# Substitutions in a nanobody against UPF0223 protein lwe1035

The target was UPF0223 protein lwe1035 from Listeria welshimeri serovar 6b.

Target sequence: MEYSYPLNPDWTTEEMTIVVQFLEAIERAYEKGIDTVELKDKYKEFKQVVPAKGEEKRIGIDFEKASGYSAYKVMQLVKNATTSKIKMQP

Starting nanobody, numbered sequentially: EVQLVESGGRLVRTGGSLRLSCAASGFTFSESVMGWFRQAPGKEREVVAAIGTDPSNTWHADSVKGRFTISRDNAKNTVYLQMNSLKPEDTAVYYCAALVRIPGDYLYSLYWGQGTQVTVSS

Predicted starting complex, target first:
């Protein structure tokens, strides 16, 4: 399945890589499931690239429009997780 | 049609070196971010290196830093991965990848090659 990623052209290659890794982690949460610690770690790195809440929200909305996957819902589940694995339901 | 064709994967001994190539077509290569991913049997695909539109703007995963070097030749529409000091843990299918910007937008499409097998024997 091919996805479009909302990336800032002003980011460095490292910053783009970090954001792509986070968005791929969101994909895994919907498609196969992902380890909770791994997802938290990728989110932590993502927040260093995108510290502003407004930009994070815009990226999440744009990614949901392109993929159908909500980063917001995934991170809400992570926040309340008592399990070692995150798997989103359709 | 975007095409990415990897080559150069083969069996090598521990400590050996290998250079992978990825020939690209169907998009403006010089304006795209390129990368190499790998997937070992039973493991998730992972990014090992990426290179920006400026060839000096590179990133390497910690597991390969100091051993692998990504580079690109825009005149040949080709991205390379020089792999030195190979270890059995480097055994994987290596995939070329491209982030191609959608014109007039901040969206990038991610494309993948078919992969080339690298096997590192002890």
């Amino acid at each position: 399945m091919e996805y479009s990623y909302p990336l800032n052209p002003d980011w460095t290659t490292e910053e783009m890589t970090i954001v792509v890794q986070f968005l791929e982690a969101i994909e895994r949460a919907y498609e196969k499931g992902i380890d909770t610690v791994e997802l938290k770690d990728k989110y932590k790195e993502f927040k260093q690239v995108v510290p502003a809440k407004g930009e994070e929200k815009r990226i999440g909305i744009d990614f949901e429009k392109a993929s159908g996957y909500s980063a917001y819902k995934v991170m809400q589940l992570v926040k309340n997780a008592t399990t070692s694995k995150i798997k989103m339901q359709p | 049609e975007v095409q990415l064709v990897e080559s150069g994967g083969r069996l090598v001994r521990t400590g050996g070196s290998l250079r992978l190539s990825c020939a690209a077509s169907g998009f403006t290569f010089s304006e795209s971010v390129m990368g190499w991913f790998r997937q070992a049997p039973g493991k998730e695909r992972e990014v090992v290196a990426a290179i920006g539109t400026d060839p000096s703007n590179t990133w390497h995963a910690d597991s390969v830093k100091g051993r692998f070097t990504i580079s690109r030749d825009n005149a040949k529409n080709t991205v390379y991965l020089q792999m030195n000091s190979l270890k059995p843990e480097d055994t994987a299918v290596y995939y070329c990848a491209a982030l191609v910007r959608i014109p007039g937008d901040y969206l990038y499409s991610l494309y993948w090659g078919q992969g080339t097998q690298v096997t590192v024997s002890s």

Every structure and binding effect described here was predicted by computation, not measured.

## 1. N57D

N57D, in CDR2, was predicted to be beneficial. The asparagine had hydrogen-bonded to target T13 through both its backbone and its side chain. Aspartate kept those bonds, added one to the T13 backbone and rested against that residue. T13 lies at the start of a helix, where exposed amides often welcome a carboxylate, which may explain the gain. This mutant became the template.

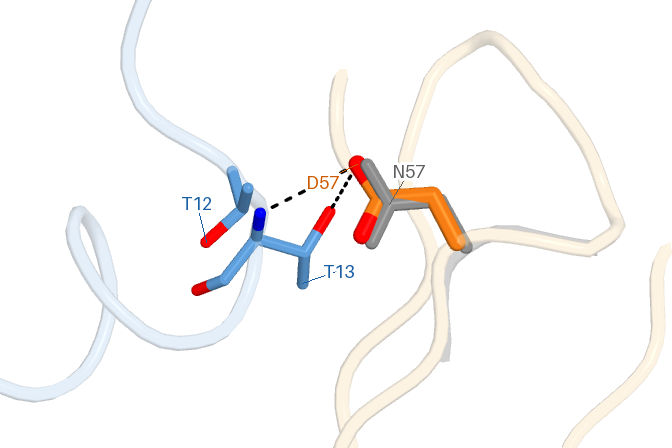
N57D beside target T12 and T13, with the old side chain in gray, the new one in orange and target residues in blue. Each close-up shows one of several predicted models, with close polar atoms joined by dashes; a bond that most other predictions lack is treated as absent in the text.

## 2. R101L

R101L, in CDR3, was predicted to be neutral, and the template kept its arginine. That side chain had leaned on target P9, whereas leucine found no lasting partner. Elsewhere, binder W112 came against target Y3. Either the P9 contact was worth little or the new one offset its loss.

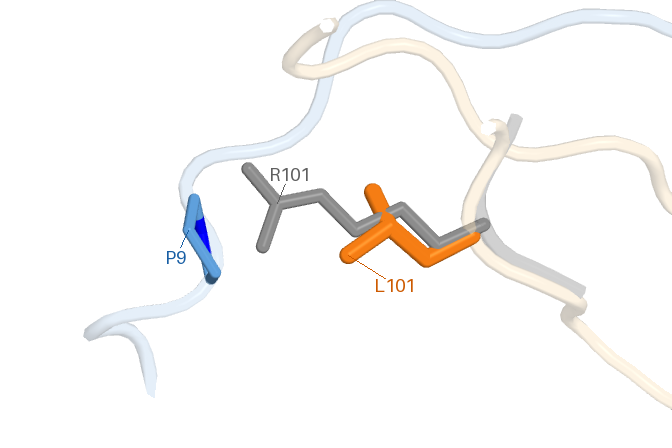
R101L shown with target P9.

## 3. V33M

Predicted binding was essentially unchanged by V33M in CDR1, so valine stayed. It had only grazed target T13 and M16, and the longer methionine reached both, while binder R101 left target P9. Filling more space beside this helix brought no apparent net benefit.

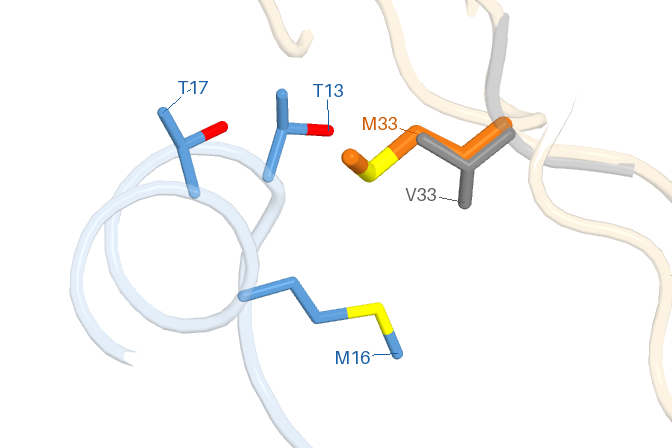
V33M facing target T13, M16 and T17.

## 4. G52L+D57Q

The CDR2 mutant G52L+D57Q was predicted to bind far worse than the template and was dropped. Leucine pressed against target T12 and T13 but lacked the backbone hydrogen bond that glycine had made to T13. Of the aspartate's bonds to T13, glutamine retained only the one from its own backbone.

Binder V33 and W59 gained contact with target M16 and T13, respectively, and binder R101 lost target P9. Added bulk probably disturbed the close polar fit at the helix end, although neither substitution was tested alone.

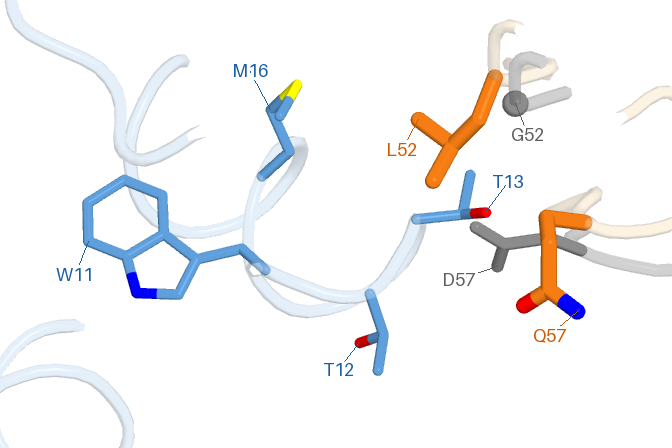
G52L+D57Q with target W11, T12, T13 and M16.

## 5. Y106N+S109K

Y106N+S109K, in CDR3, was expected to help, and both substitutions entered the template. N106 preserved the main-chain hydrogen bond with target L7 but gave up the tyrosine's contact with target P9. Where serine had merely brushed target E2, Y3 and S4, K109 lay against E2 and formed a salt bridge with it.

Binder Y108 also reached target M16, and binder W112 hydrogen-bonded to the backbone of target M1. A better fit along the target's N-terminal segment was plausible, but the credit could not be divided between the substitutions.

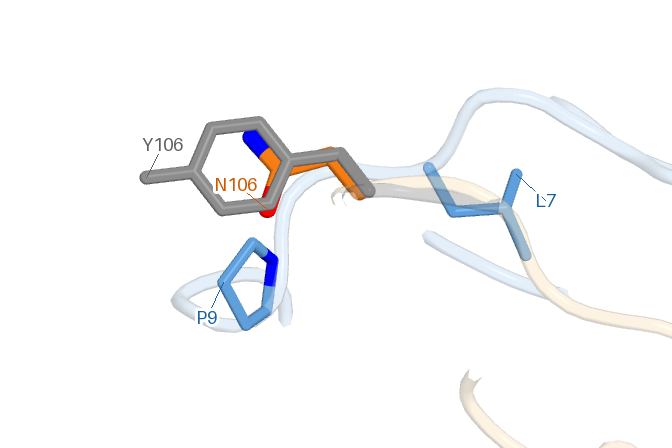
Y106N next to target L7 and P9.

## 6. D57L+Y108M

D57L+Y108M was predicted to be strongly deleterious and was not kept. Leucine, whose side chain cannot hydrogen-bond, lost the aspartate's whole network with target T13 and scarcely reached it. In CDR3, M108 kept the tyrosine's backbone pairing with target Y5 and its contacts with target L7 and M16, adding P9.

Binder K109 no longer lay against target E2, and binder W112 exchanged its bond to target M1 for contact with target Y3. The loss at T13 seemed the likelier cause, without clearing the methionine.

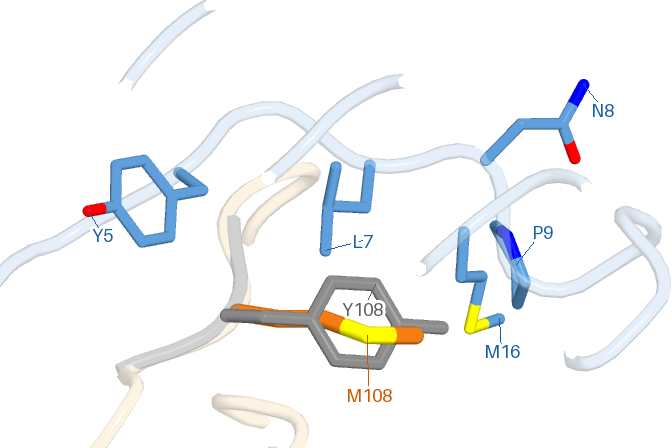
Y108M among target Y5, L7, N8, P9 and M16.

## 7. D57R

On its own, D57R was expected to hurt, so aspartate remained. Arginine made none of the aspartate's hydrogen bonds to target T13 and hardly met it, and the bond from binder W112 to target M1 also disappeared. A long, positive side chain was presumably a poor match for a helix end that offers hydrogen-bond donors at short range.

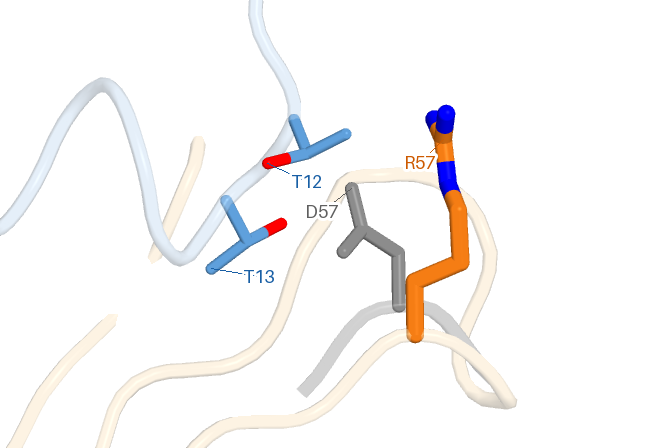
D57R near target T12 and T13.

## 8. K109N

K109N was predicted to bind about as well as the template, which stayed as it was. Asparagine replaced the lysine's packing and salt bridge at target E2 with a hydrogen bond to target S4. Binder Y108 and W112 slipped off target M16 and M1, respectively. The salt bridge therefore looked dispensable, at least when another polar contact took its place.

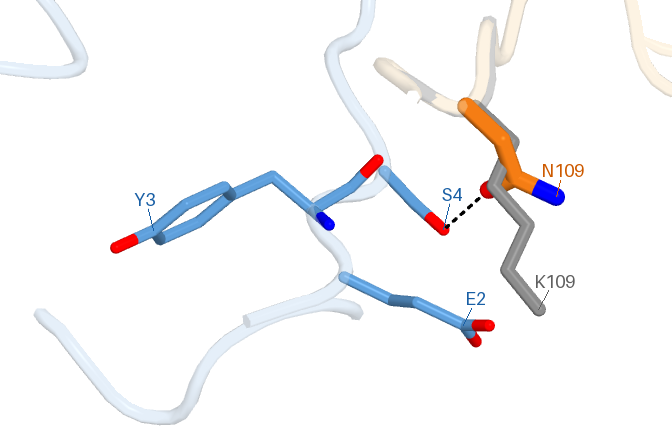
K109N alongside target E2, Y3 and S4.

## 9. M34L

The CDR1 substitution M34L was predicted to be neutral and was not adopted. Neither methionine nor leucine engaged the target consistently. This position usually points into the nanobody's core, where one hydrophobic residue can often stand in for another.

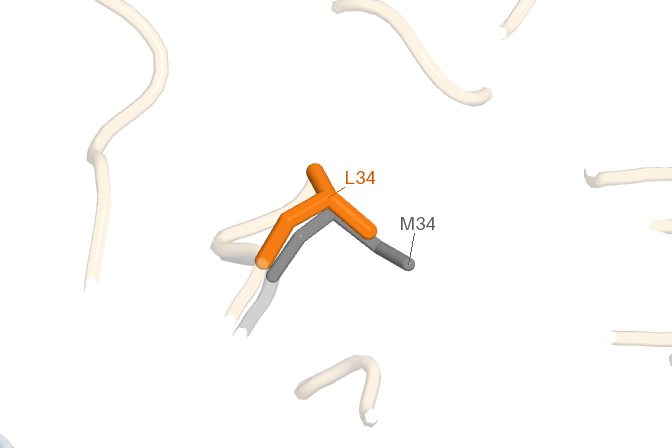
M34L, with no target residue near enough to draw.

## 10. L110R

With L110R in CDR3, the nanobody was predicted to bind better, and this mutant became the template. Leucine had rested on target Y5 and paired its backbone with target Y3. Arginine lost that pairing but still lay on Y5, hydrogen-bonded to it and formed a salt bridge with target E24. It probably suited the site because its aliphatic stem could cover the ring while its charged tip reached the acid.

Binder D57 also gained contact with target T12. The predicted benefit came even though binder L99 and Y108 left target L7 and M16, respectively, and binder W112 lost its bond to target M1.

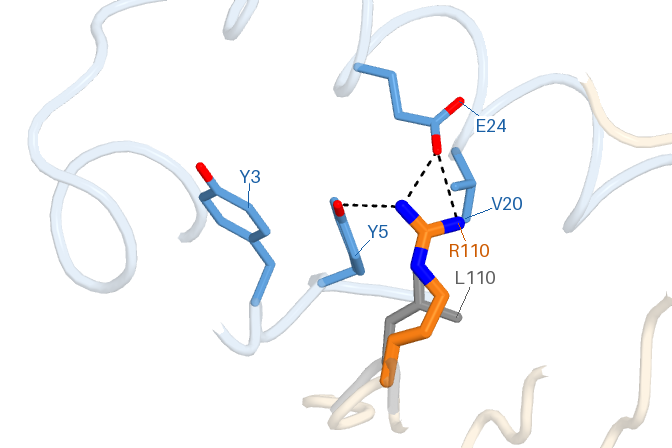
L110R with target Y3, Y5, V20 and E24.

## 11. L107R+Y108N

The CDR3 pair L107R+Y108N was predicted to be deleterious and was set aside. Leucine had covered target P6, but arginine lay against target S4 instead. N108 kept the tyrosine's backbone pairing with target Y5 and its contact with target L7, and added a bond to the Y5 backbone.

Binder L99 regained target L7, while binder R101 and N106 both came away from target P9. Poorer cover of the two prolines may have been the cost, though either substitution could have been responsible.

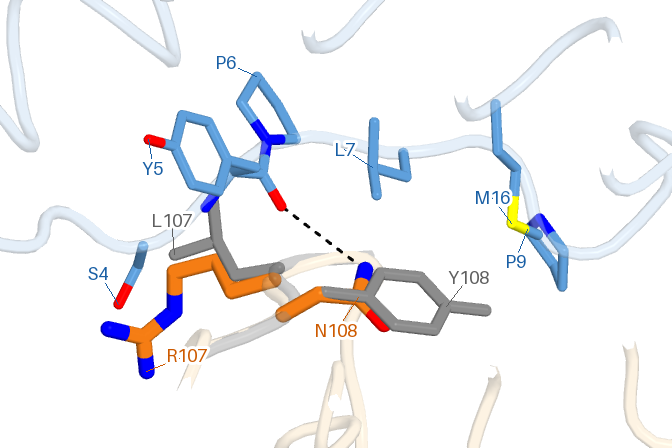
L107R+Y108N along target S4, Y5, P6, L7, P9 and M16.

## 12. L107Y

L107Y was expected neither to help nor to hurt, and leucine was retained. Tyrosine preserved the contact with target P6 and extended to target S4, D62 and A66, hydrogen-bonding to the D62 backbone. The site seemed to have room for an aromatic ring, but the contacts did not explain why a wider footprint earned nothing.

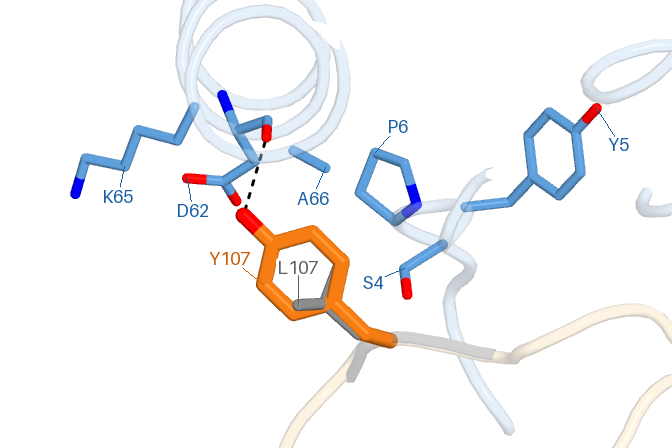
L107Y amid target S4, Y5, P6, D62, K65 and A66.

## 13. V33N

V33N made no appreciable difference to predicted binding and was not carried forward. Like valine, asparagine only skimmed target T13 and M16, although binder L99 recovered its contact with target L7. Together with V33M, this suggested a position tolerant of changes in both size and polarity.

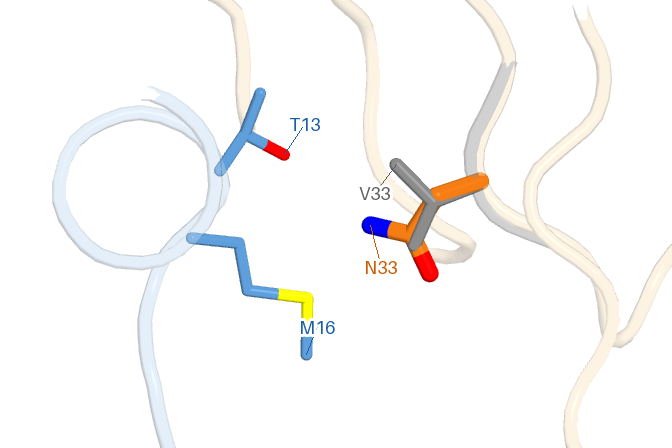
V33N opposite target T13 and M16.

## 14. D57S

D57S was predicted to be neutral, leaving aspartate in the template. Serine still hydrogen-bonded to target T13 through backbone and side chain, but lost the bond to the T13 backbone and the packing against target T12 and T13.

A negative charge thus appeared unnecessary. Serine and aspartate are both common helix-capping residues, which might account for their equivalence. Still, serine's contacts resembled those of the original asparagine, so contacts alone could not explain the earlier gain from N57D.

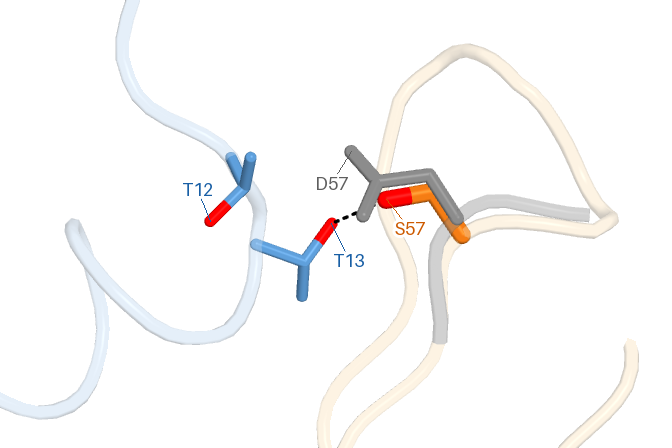
D57S beside target T12 and T13.

## 15. Y108L+Y111R

Y108L+Y111R, in CDR3, was predicted to bind worse and was discarded. L108 maintained the backbone bond to target Y5 and the contact with target L7. R111 formed a salt bridge with target E2, which its tyrosine predecessor had hardly reached.

However, binder R101 and N106 lost target P9, and binder R110 lost its hydrogen bond to target Y5. These losses along the loop may have outweighed an exposed charge pair, but neither substitution could be singled out.

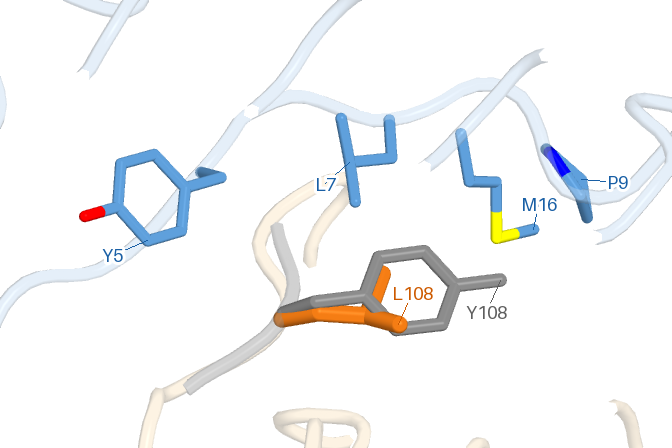
Y108L with target Y5, L7, P9 and M16.

## 16. Y108R

Y108R was predicted to leave binding much the same, so tyrosine stayed. Arginine reproduced the main-chain bond to target Y5 and the packing against target L7, while binder R101 lost target P9. An aromatic ring was apparently not essential here, perhaps because the long arginine stem offered L7 a comparable surface.

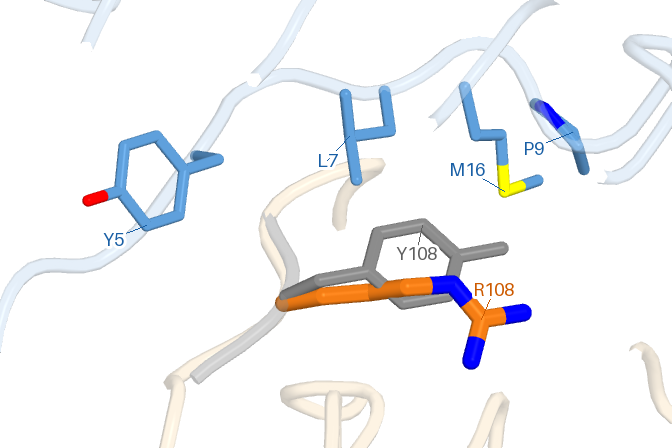
Y108R among target Y5, L7, P9 and M16.

## 17. Y108L+K109L

Y108L+K109L was expected to hurt severely and was rejected. L108 held on to target Y5 and L7 and also met target M16. Lysine had only a glancing contact with target E2, Y3 and S4 in this template, and L109 likewise just skirted Y3 and S4. Binder D57 lost target T12, and binder N106 lost target P9.

These modest changes did not explain so large a drop. Leucine may have been unwelcome in the polar surroundings of position 109, but Y108L had also been part of the deleterious Y108L+Y111R mutant.

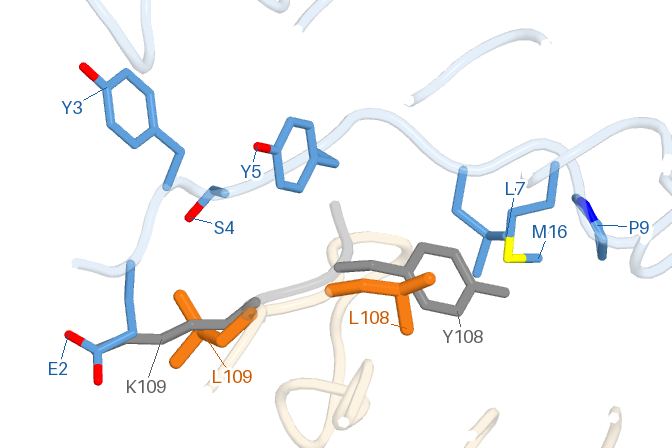
Y108L+K109L along target E2, Y3, S4, Y5, L7, P9 and M16.

## 18. K109D

The charge reversal K109D was predicted to be neutral, and lysine was kept. In place of the lysine's faint contacts, aspartate hydrogen-bonded to target S4, as asparagine had, and binder L99 returned to target L7. Charge at this position seemed to matter little, despite the nearby target E2.

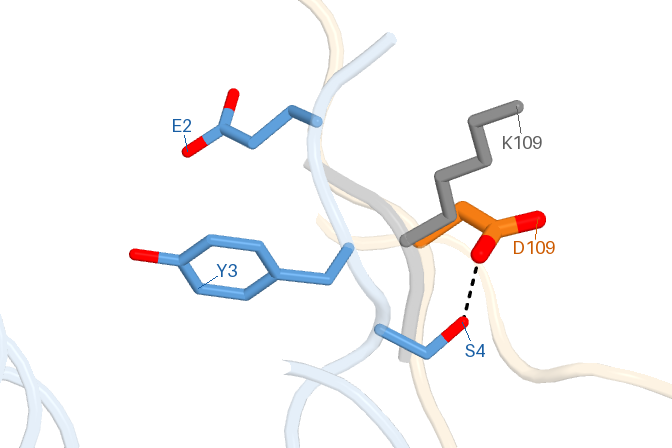
K109D next to target E2, Y3 and S4.

## 19. P55E

No real change in binding was predicted for P55E in CDR2, and the template stood. Neither proline nor glutamate had a persistent partner on the target, and the loop apparently tolerated the added charge and flexibility.

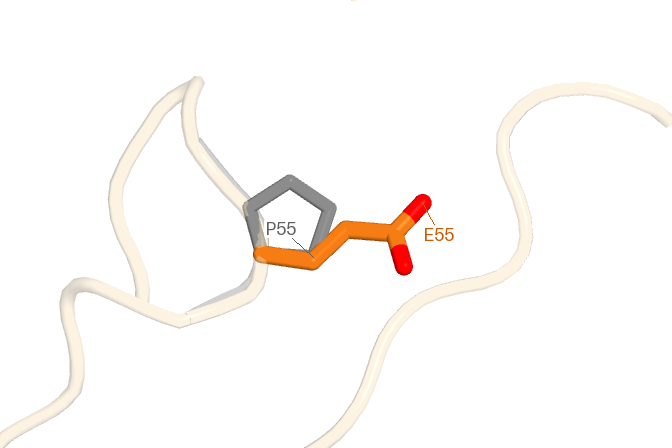
P55E, with no target residue close enough to be shown.

## The final design and what the target wants

The best design carried N57D+Y106N+S109K+L110R. It was predicted to bind far better than the starting nanobody, and its interface was modelled with confidence.

Final sequence: EVQLVESGGRLVRTGGSLRLSCAASGFTFSESVMGWFRQAPGKEREVVAAIGTDPSDTWHADSVKGRFTISRDNAKNTVYLQMNSLKPEDTAVYYCAALVRIPGDNLYKRYWGQGTQVTVSS

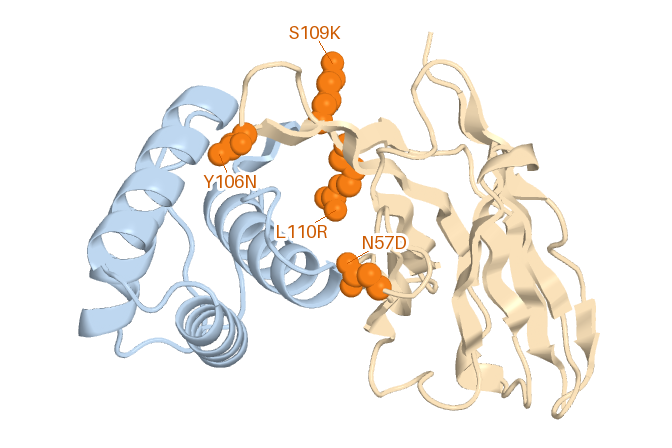
The final complex, with the target in pale blue, the binder in pale orange and the side chains that differ from the start as orange spheres.

At the helix beginning at target T13, the predictions favored a short hydrogen-bonding side chain, aspartate or serine, at binder position 57, alongside the backbone bond from binder G52. In CDR3, they favored arginine over leucine at 110, spanning target Y5 and E24. Binder positions 106 and 108 supplied backbone pairing with target L7 and Y5, and tyrosine or arginine served at 108. Leucine or tyrosine at 107 covered target P6, and 109 accepted polar residues regardless of charge.

Binder E44 met target R28 and K32, binder V47 met target T17 and Q21, and binder W59 met target E14 and T17, but these positions were never varied. Substitutions at binder 33, 34, 55 and 101 made little predicted difference.

The predictions disfavored arginine at 57 and, on the evidence of double mutants only, added bulk at 52 and 57, leucine at 57 or 109, and replacing Y108 together with a nearby CDR3 residue.